Designing a minibinder against a yippee-like protein

The target was Protein yippee-like, from Eumetazoa, with this sequence: MVVRGYSATVSWELWTSRSPLIGPRMGRIFLEHIGGARLFSCASCDTVLTNRNELISTRFTGATGRAFLFNKVVNLNYSEVQDRVMLTGRHMVRDVSCKNCDTKLGWIYEFATEESQRYKEGRVILERALVTESDGIEEHMGN

The starting design was a minibinder of 91 residues: MIDWKYYLKLSKEILEAVKKSDFENANFLLSKIQEADKEDRDAIEIEEDEDEDYVWLYLDDGGSIRISKKKAIERLKDLIEYAEEKIKKEQ

Here is the predicted structure of the unmutated complex.
Amino acid sequence: MVVRGYSATVSWELWTSRSPLIGPRMGRIFLEHIGGARLFSCASCDTVLTNRNELISTRFTGATGRAFLFNKVVNLNYSEVQDRVMLTGRHMVRDVSCKNCDTKLGWIYEFATEESQRYKEGRVILERALVTESDGIEEHMGN
Amino acid sequence: MIDWKYYLKLSKEILEAVKKSDFENANFLLSKIQEADKEDRDAIEIEEDEDEDYVWLYLDDGGSIRISKKKAIERLKDLIEYAEEKIKKEQ
């Protein structure tokens, strides 16, 4: 079950037919919509993954260079869990890949042993080189 | 791809540098390990605290944490064991 945002996100048990590119559940990959302004998409296939409002930090590093930490990302596949041992303690992570094209995009933090690192848990790293940022249609509507 | 034998060599050298309070060399070696493992760089710099029994770890995310020098040494031994495990799996 995915976390809902603006009206663009739906659960797996609900239809994702709000987009012409996302048809009925039968025989198709189910993609979710997150909404928001300033979208981040898979650089390989343009599948929308997240938005700038979910961006927590730009100060991470991955295999391709700079990486971004996001609070919520949709349309991912997840690898098996793996241990990662660091000077800040042990972490458990999963690689994440694009649900549509299966390109590896980064990883998710599942668990961290040190209290100072637990803010990462449940949050997703996307590598800057593997995503494309675009202007969204909607800015904040708080009038 | 991580060269785990090189990572192991660096980790052992960092451990010895920290034991000797040679933080200039420890930080040079940390920069080399970050080149060898680019994914999720952890501590990018280590600094001795005013209390020589403690160190500061400066992190890639902009944060910092203070830990005992003894704990820092234990963490470096954990990195060595981790690298040894990875080398064994690649065989």
């Amino acid at each position: 079950m995915v976390v809902r945002g603006y009206s663009a996100t739906v659960s797996w048990e609900l239809w994702t037919s709000r987009s012409p590119l996302i048809g009925p559940r039968m025989g198709r990959i189910f993609l979710e919509h997150i909404g928001g302004a300033r979208l981040f998409s898979c650089a390989s296939c343009d599948t929308v993954l997240t938005n700038r409002n979910e961006l927590i930090s730009t100060r991470f590093t991955g295999a391709t260079g700079r990486a971004f930490l996001f609070n919520k990302v949709v349309n991912l596949n997840y690898s098996e869990v793996q241990d990662r041992v660091m000077l800040t303690g042990r972490h458990m992570v999963r690689d994440v890949s694009c649900k549509n094209c299966d390109t590896k995009l980064g990883w998710i933090y599942e668990f961290a042993t040190e209290e100072s690192q637990r803010y990462k848990e449940g949050r997703v790293i996307l590598e800057r080189a593997l995503v494309t940022e675009s202007d969204g249609i909607e800015e904040h509507m708080g009038n | 791809m991580i060269d785990w034998k090189y990572y192991l060599k660096l980790s052992k050298e960092i451990l010895e540098a920290v034991k000797k309070s040679d933080f200039e060399n420890a930080n040079f070696l940390l920069s080399k390990i970050q080149e060898a493992d680019k994914e999720d760089r952890d501590a990018i710099e280590i600094e001795e605290d005013e209390d020589e029994d403690y160190v500061w770890l400066y992190l890639d995310d902009g944060g910092s944490i203070r830990i005992s020098k003894k704990k820092a040494i234990e963490r470096l031994k954990d990195l060595i064991e981790y690298a040894e495990e990875k080398i064994k799996k690649e065989q």

All structures and binding outcomes were computed, and none was measured.

The site centered on target residues R84 to G89, where a strand ran into a loop and presented the hydrophobic side chains of V85, M86 and L87. The binder's A43, L57, L76 and L79 gathered around target L87, while binder residues 39 to 42 formed a loop that reached target T61, M86, K104 and W107. Another binder loop met target F60, T61 and Y119. Each trial was made on the running best, initially the starting design.

Trial 1 combined D61W and D78W. Binder D61 had rested against target F60 and hydrogen-bonded to target Y119, while binder D78 had grazed target V85. The prediction was a loss in affinity, and the pair was dropped. No reliable binding pose emerged, though a bulky indole may have been a poor replacement for a small hydrogen-bond acceptor.

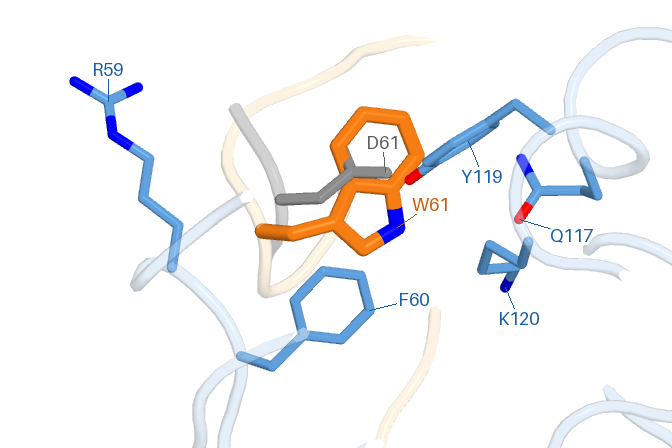
Binder substitution D61W, with the old side chain gray, the new one orange, and target residues including F60 and Y119 blue. Dashes in these pictures mark polar contacts in a single prediction; the text counts only contacts that most of the models share.

Trial 2 made D40F and Y82W. Binder D40 had touched target M86 and W107 and hydrogen-bonded to Y109; binder Y82 had lain against target R84 and V85. Relative to the running best, the pair was predicted to favor complex formation, and it was kept. The phenylalanine contacted target R84, M86, V93 and W107, the tryptophan extended to target D83, and binder D37 gained a salt bridge to target R84. Larger rings plausibly buried more nonpolar surface, though neither was tested alone.

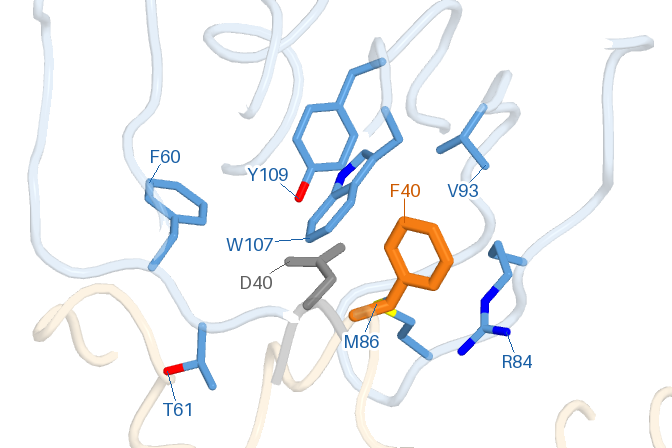
D40F among target R84, M86, V93 and W107.

Trial 3 paired D42Q with A72Q. Binder D42 had touched target M86 and hydrogen-bonded to target T88, whereas binder A72, in the third helix, had no lasting target contact. With these substitutions, recognition was expected to deteriorate sharply, and they were discarded. The complex could not be modelled with confidence, leaving the cause open.

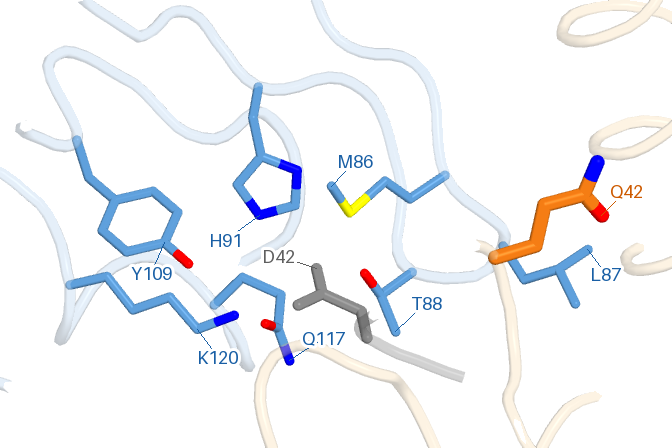
D42Q laid onto the earlier design's pose, near target M86, L87 and T88.

Trial 4 tested E39Q and K70E. Binder E39 had formed a salt bridge with target K104 but sat near the target's acidic D95 and E127; binder K70 lay off the interface. The variant was predicted to associate about as readily as the running best and was not adopted. The glutamine hydrogen-bonded to target D95 and leaned on W107, so relief from repulsion may have offset the lost salt bridge.

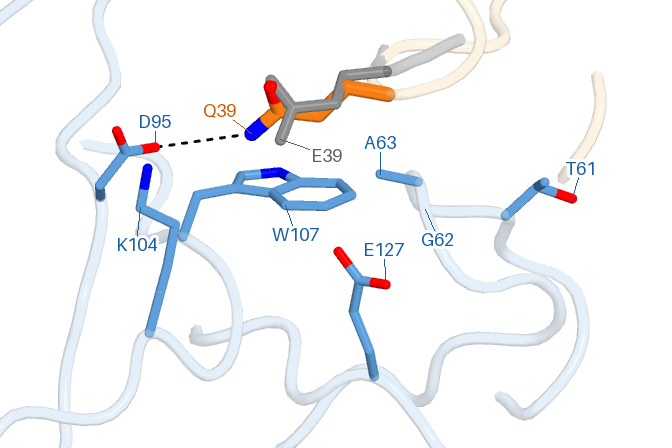
E39Q with target D95, K104, W107 and E127.

Trial 5 revisited D42Q, beside target M86 and T88, now with S64K at a noncontacting position in the binder's third strand. Predicted binding was enhanced, and both were carried forward. The glutamine hydrogen-bonded to the backbone of target V85 and L87, perhaps thanks to its longer reach and its ability to donate hydrogen bonds. Binder R41 gained a hydrogen bond to target T61, while binder L79 lost contact with target M86. In hindsight, A72Q was the likelier problem in trial 3, although S64K may also have helped here.

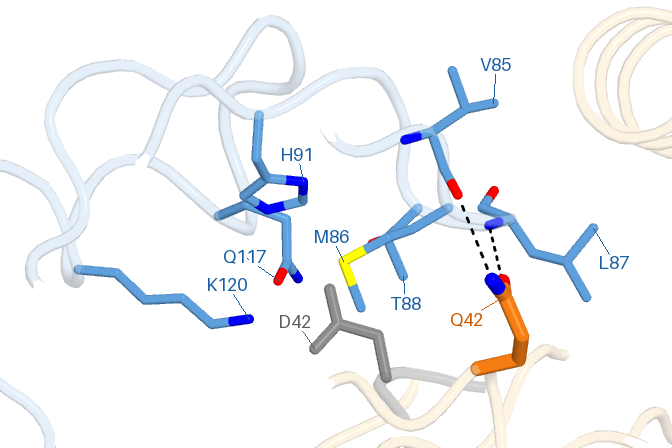
D42Q beside target V85, M86, L87 and T88.

Trial 6 joined E39Q to I65V. Binder E39 had contacted target K104 and W107, and binder I65, in the third strand, had brushed target T88 and S116. The variant probably bound worse, according to the model, and was set aside. This time the glutamine only skimmed target D95 and W107, and the valine made no steady contact. The salt bridge had apparently been surrendered for little in return.

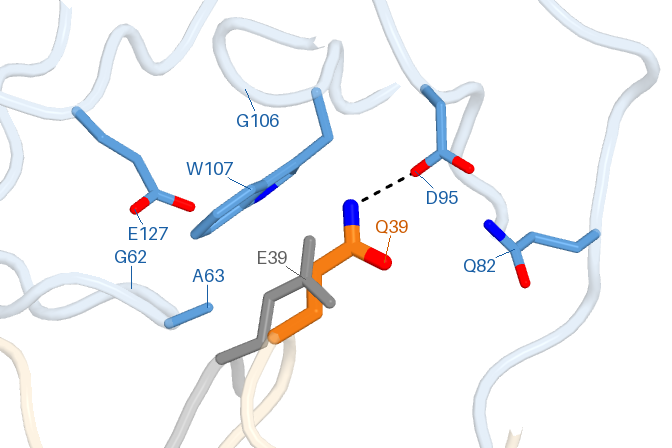
E39Q near target G62, A63, D95 and W107.

Trial 7 made E39D, shortening the partner of target K104, and R75Y. Binder R75, in the third helix, had hydrogen-bonded to the backbone of target L87 and formed a salt bridge with target E114. A large loss in affinity was computed, so neither was kept. The aspartate retained its salt bridge. The tyrosine hydrogen-bonded to target E114 but lacked the charge pairing and backbone bond, and binder L59 came away from target T88. A rigid ring may have fitted this target loop poorly.

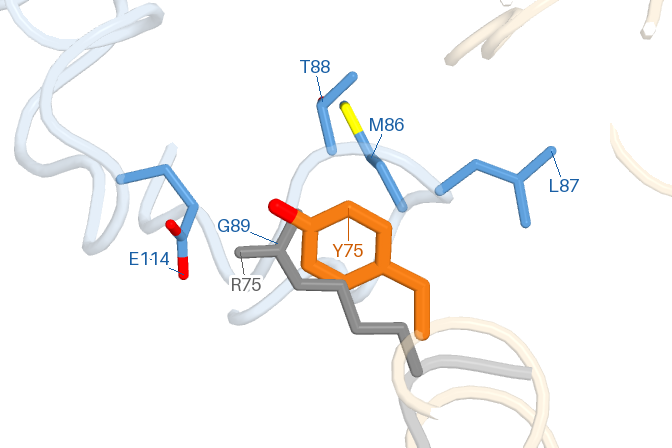
R75Y against target L87, T88, G89 and E114.

Trial 8 introduced L30M, E39S, F40L and G62L. Binder E39 had paired with target K104, and binder F40 had covered target R84, V93 and W107; the leucine and glycine had grazed target L87 and R59, respectively. The set seemed to strongly disfavor complex formation in the model and was rejected. Without a dependable pose, no single substitution could be blamed.

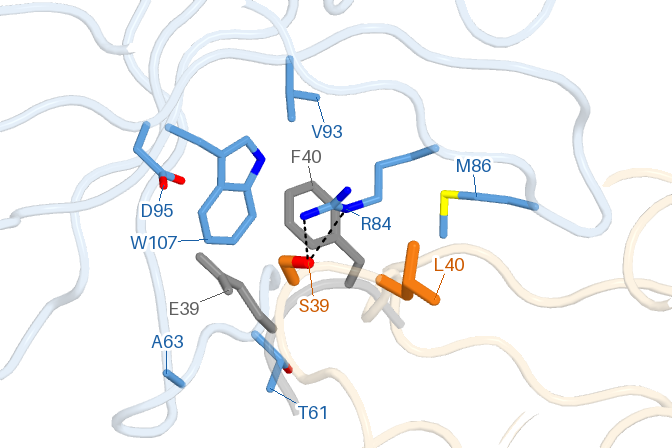
E39S and F40L with target R84, V93, D95 and W107.

Trial 9 comprised D37N, K38S, E39N and E85K. Binder D37 and E39 had formed salt bridges with target R84 and K104, binder K38 had skirted target T61 to A63, and binder E85 had no steady contact. Recognition was expected to deteriorate greatly, and the running best stood. No trustworthy pose was found, but removing acids opposite basic target residues was a plausible cost.

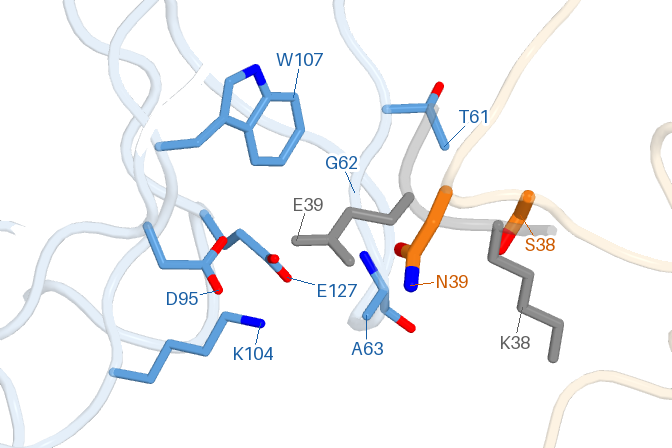
E39N and K38S near target T61, A63, D95 and K104.

Trial 10 brought together F28L, E39Q, R41K and R75Q. Binder F28 had no steady contact, while binder E39, R41 and R75 had made polar contacts with target K104, T61 and E114, respectively. The variant was predicted to associate more readily and became the running best. Binder Q39 hydrogen-bonded to target D95 and rested on W107, binder K41 made only glancing contacts, and binder Q75 stayed against target L87. A neutral amide beside the target's acids may have helped, but the mixed history of E39Q showed that its company mattered.

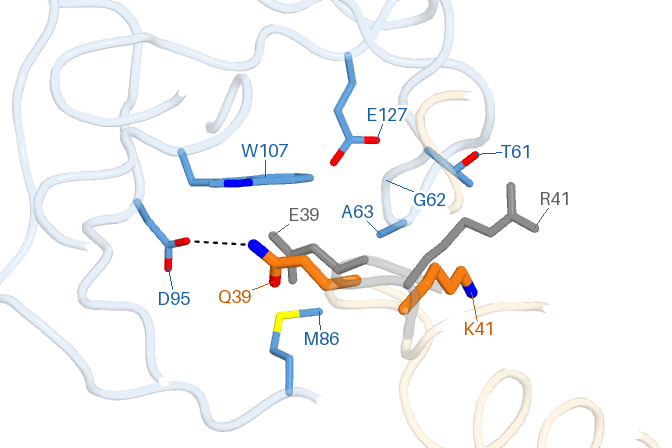
E39Q and R41K with target T61, M86, D95 and W107.

Trial 11 examined I14L and L76A. Binder I14, in the first helix, lay off the interface, whereas binder L76 had pressed against target L87. Predicted binding was greatly diminished, and the pair was dropped. The alanine scarcely reached that target leucine. Binder L30 and I44 now met it, but binder A43 no longer did, and binder Q42 lost its hydrogen bonds to the target backbone. The smaller side chain probably disturbed the hydrophobic pocket.

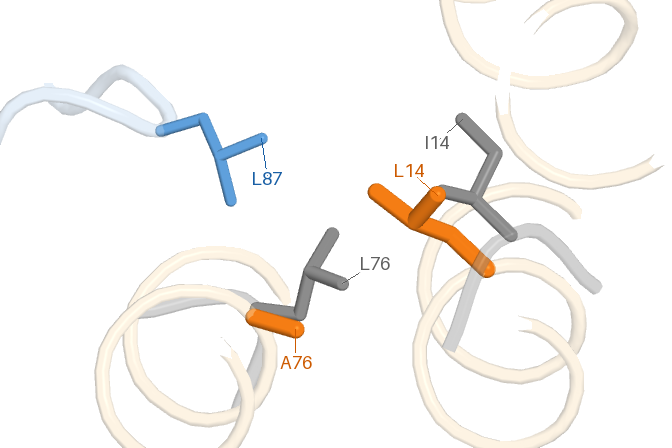
L76A and I14L, shown with target L87.

Trial 12 again trimmed the contact with target L87 through L76A, this time alongside N27S at a noncontacting position in the second helix. The variant probably bound far worse, by the same modelling, and was discarded. Binder L30 and L79 picked up contacts, but binder Q42 lost its bond to the backbone of target V85. A similar loss with a different partner pointed toward L76A.

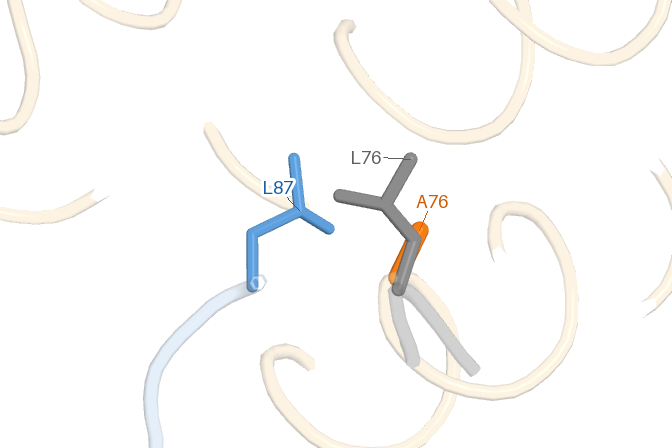
L76A beside target L87.

Trial 13 paired the noncontacting I14L with D78N, where the aspartate had lightly touched target V85. Computed affinity showed essentially no change, and the running best stayed. The asparagine kept that faint contact, while binder A43 came off target L87. The apparent tolerance of I14L strengthened the case against L76A.

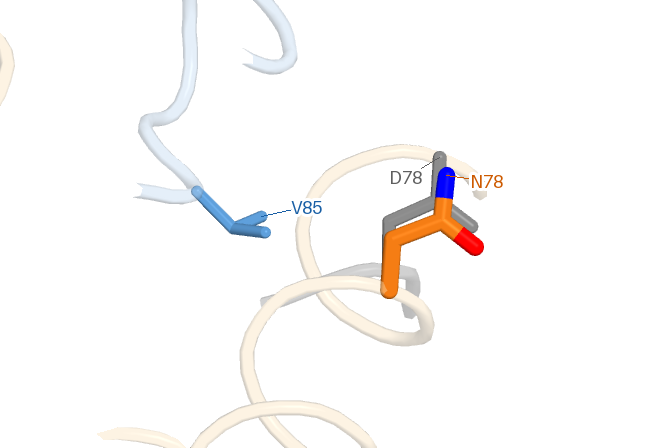
D78N beside target V85.

Trial 14 made Q42G and W82Y. Binder Q42 had hydrogen-bonded to the backbone of target V85 and L87, and binder W82 had covered target R84 and V85. Relative to the running best, the pair was predicted to disfavor complex formation strongly and was not retained. The pose was uncertain, but glycine could offer no side-chain hydrogen bonds and tyrosine offered less surface, so either might have contributed.

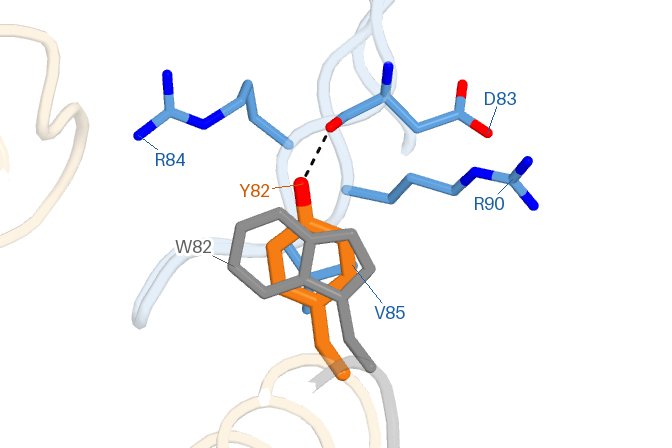
W82Y with target D83, R84 and V85.

Trial 15 tried Q42W and Q75I, replacing the glutamine that bonded to the target backbone and the one that lay against target L87. Recognition was expected to deteriorate severely, and neither was kept. No convincing pose resulted. The tryptophan may have been too bulky to sit along the backbone, and the branched isoleucine may have suited its helix less well.

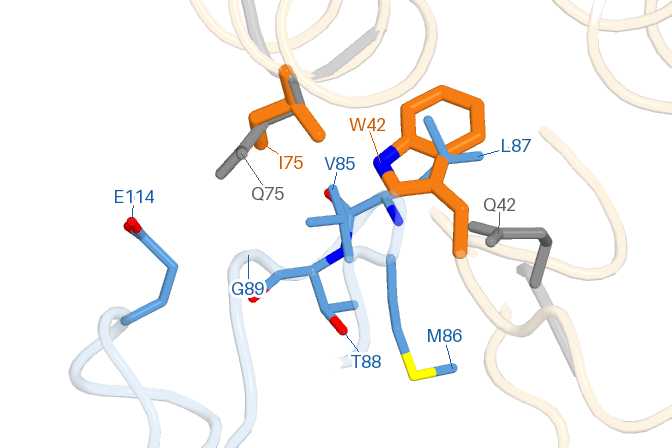
Q75I and Q42W laid onto the earlier design's pose, near target V85, M86, L87 and E114.

Trial 16 combined F40G and D60N. Binder F40 had contacted target R84, M86, V93 and W107, and binder D60 had grazed target R59 to T61. The variant was predicted to associate about as readily as the running best, which remained in place. The ring's packing largely vanished, as did the earlier hydrogen bonds of binder Q39 and Q42. However, the new asparagine bonded to the backbone of target R59, binder Q42 bonded to target T88, and binder Q39 met target R84. These contacts may have compensated.

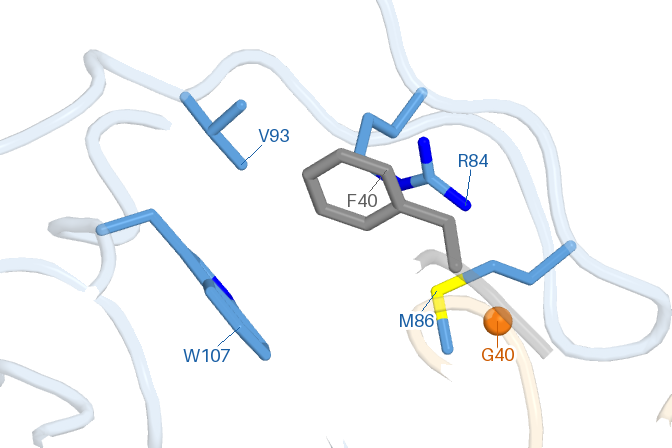
F40G among target R84, M86, V93 and W107.

Trial 17 examined I65K and K71R. Binder I65 had brushed target T88 and S116, and binder K71 had formed a salt bridge with target E114. Modelled binding was much diminished, and the pair was rejected. Both new side chains formed salt bridges with target E114, while binder A43 lost contact with target L87. The contacts did not explain so large a loss, though partly burying a lysine could have been costly.

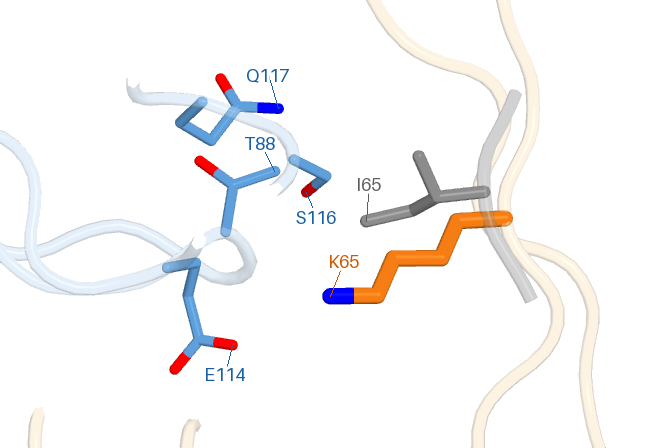
I65K near target T88, E114 and S116.

Trial 18 made L30F and D61Y. Binder L30 had just reached target L87, while binder D61 had touched target F60 and hydrogen-bonded to Y119. The variant was predicted to bind far worse and was dropped. It could not be placed reliably. As in trial 1, an aromatic residue at binder position 61 accompanied a loss, although crowding by the phenylalanine was also possible.

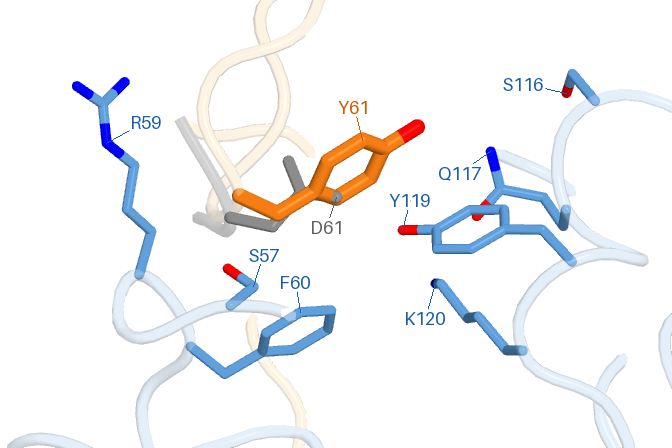
D61Y with target R59, F60, Q117 and Y119.

Trial 19 tested Q34N and I65V. Binder Q34, in the second helix, had no lasting contact, and binder I65 had grazed target T88 and S116. A gain in affinity was computed, and both were kept. The asparagine remained off the interface, the valine additionally brushed target Q117, and binder A43 lost contact with target L87. These changes did not explain the gain, especially as I65V had accompanied a loss in trial 6.

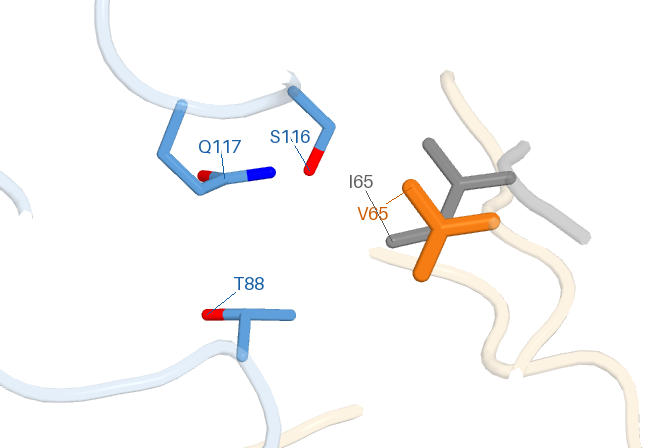
I65V near target T88, S116 and Q117.

That variant was the best overall, with this sequence: MIDWKYYLKLSKEILEAVKKSDFENANLLLSKINEADKQFKQAIEIEEDEDEDYVWLYLDDGGKVRISKKKAIEQLKDLIEWAEEKIKKEQ

It carried F28L, Q34N, E39Q, D40F, R41K, D42Q, S64K, I65V, R75Q and Y82W. Its interface was modelled with confidence, and its predicted binding was far better than that of the start.

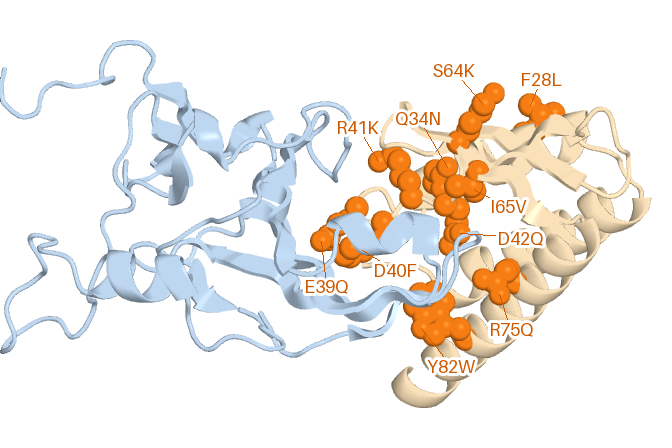
The whole final complex, with the target pale blue, the binder pale orange, and side chains that differ from the start as orange spheres.

The predictions favored a binder that enclosed target L87, using L57, Q75 and especially a full-sized hydrophobic side chain at position 76. Alongside, binder L59 covered target T88, and binder L79 and the broad ring of W82 lay on the strand bearing target V85. The favored loop had a glutamine at binder position 42 to bond to the target backbone, an acid at 37 facing target R84, and, depending on the other substitutions, a glutamine at 39 between target D95 and K104. An aromatic ring at binder position 40 suited target V93 and W107, although it was dispensable in the presence of D60N. At the edges, binder D60, D61 and K71 supplied polar partners for target T61, Y119 and E114.

The predictions argued against shrinking binder L76, placing glycine or tryptophan at binder position 42, putting aromatic rings at 61 or 75, and introducing lysine at 65. Each of these came with another substitution, so each warning remained an inference, best supported for the packing around target L87.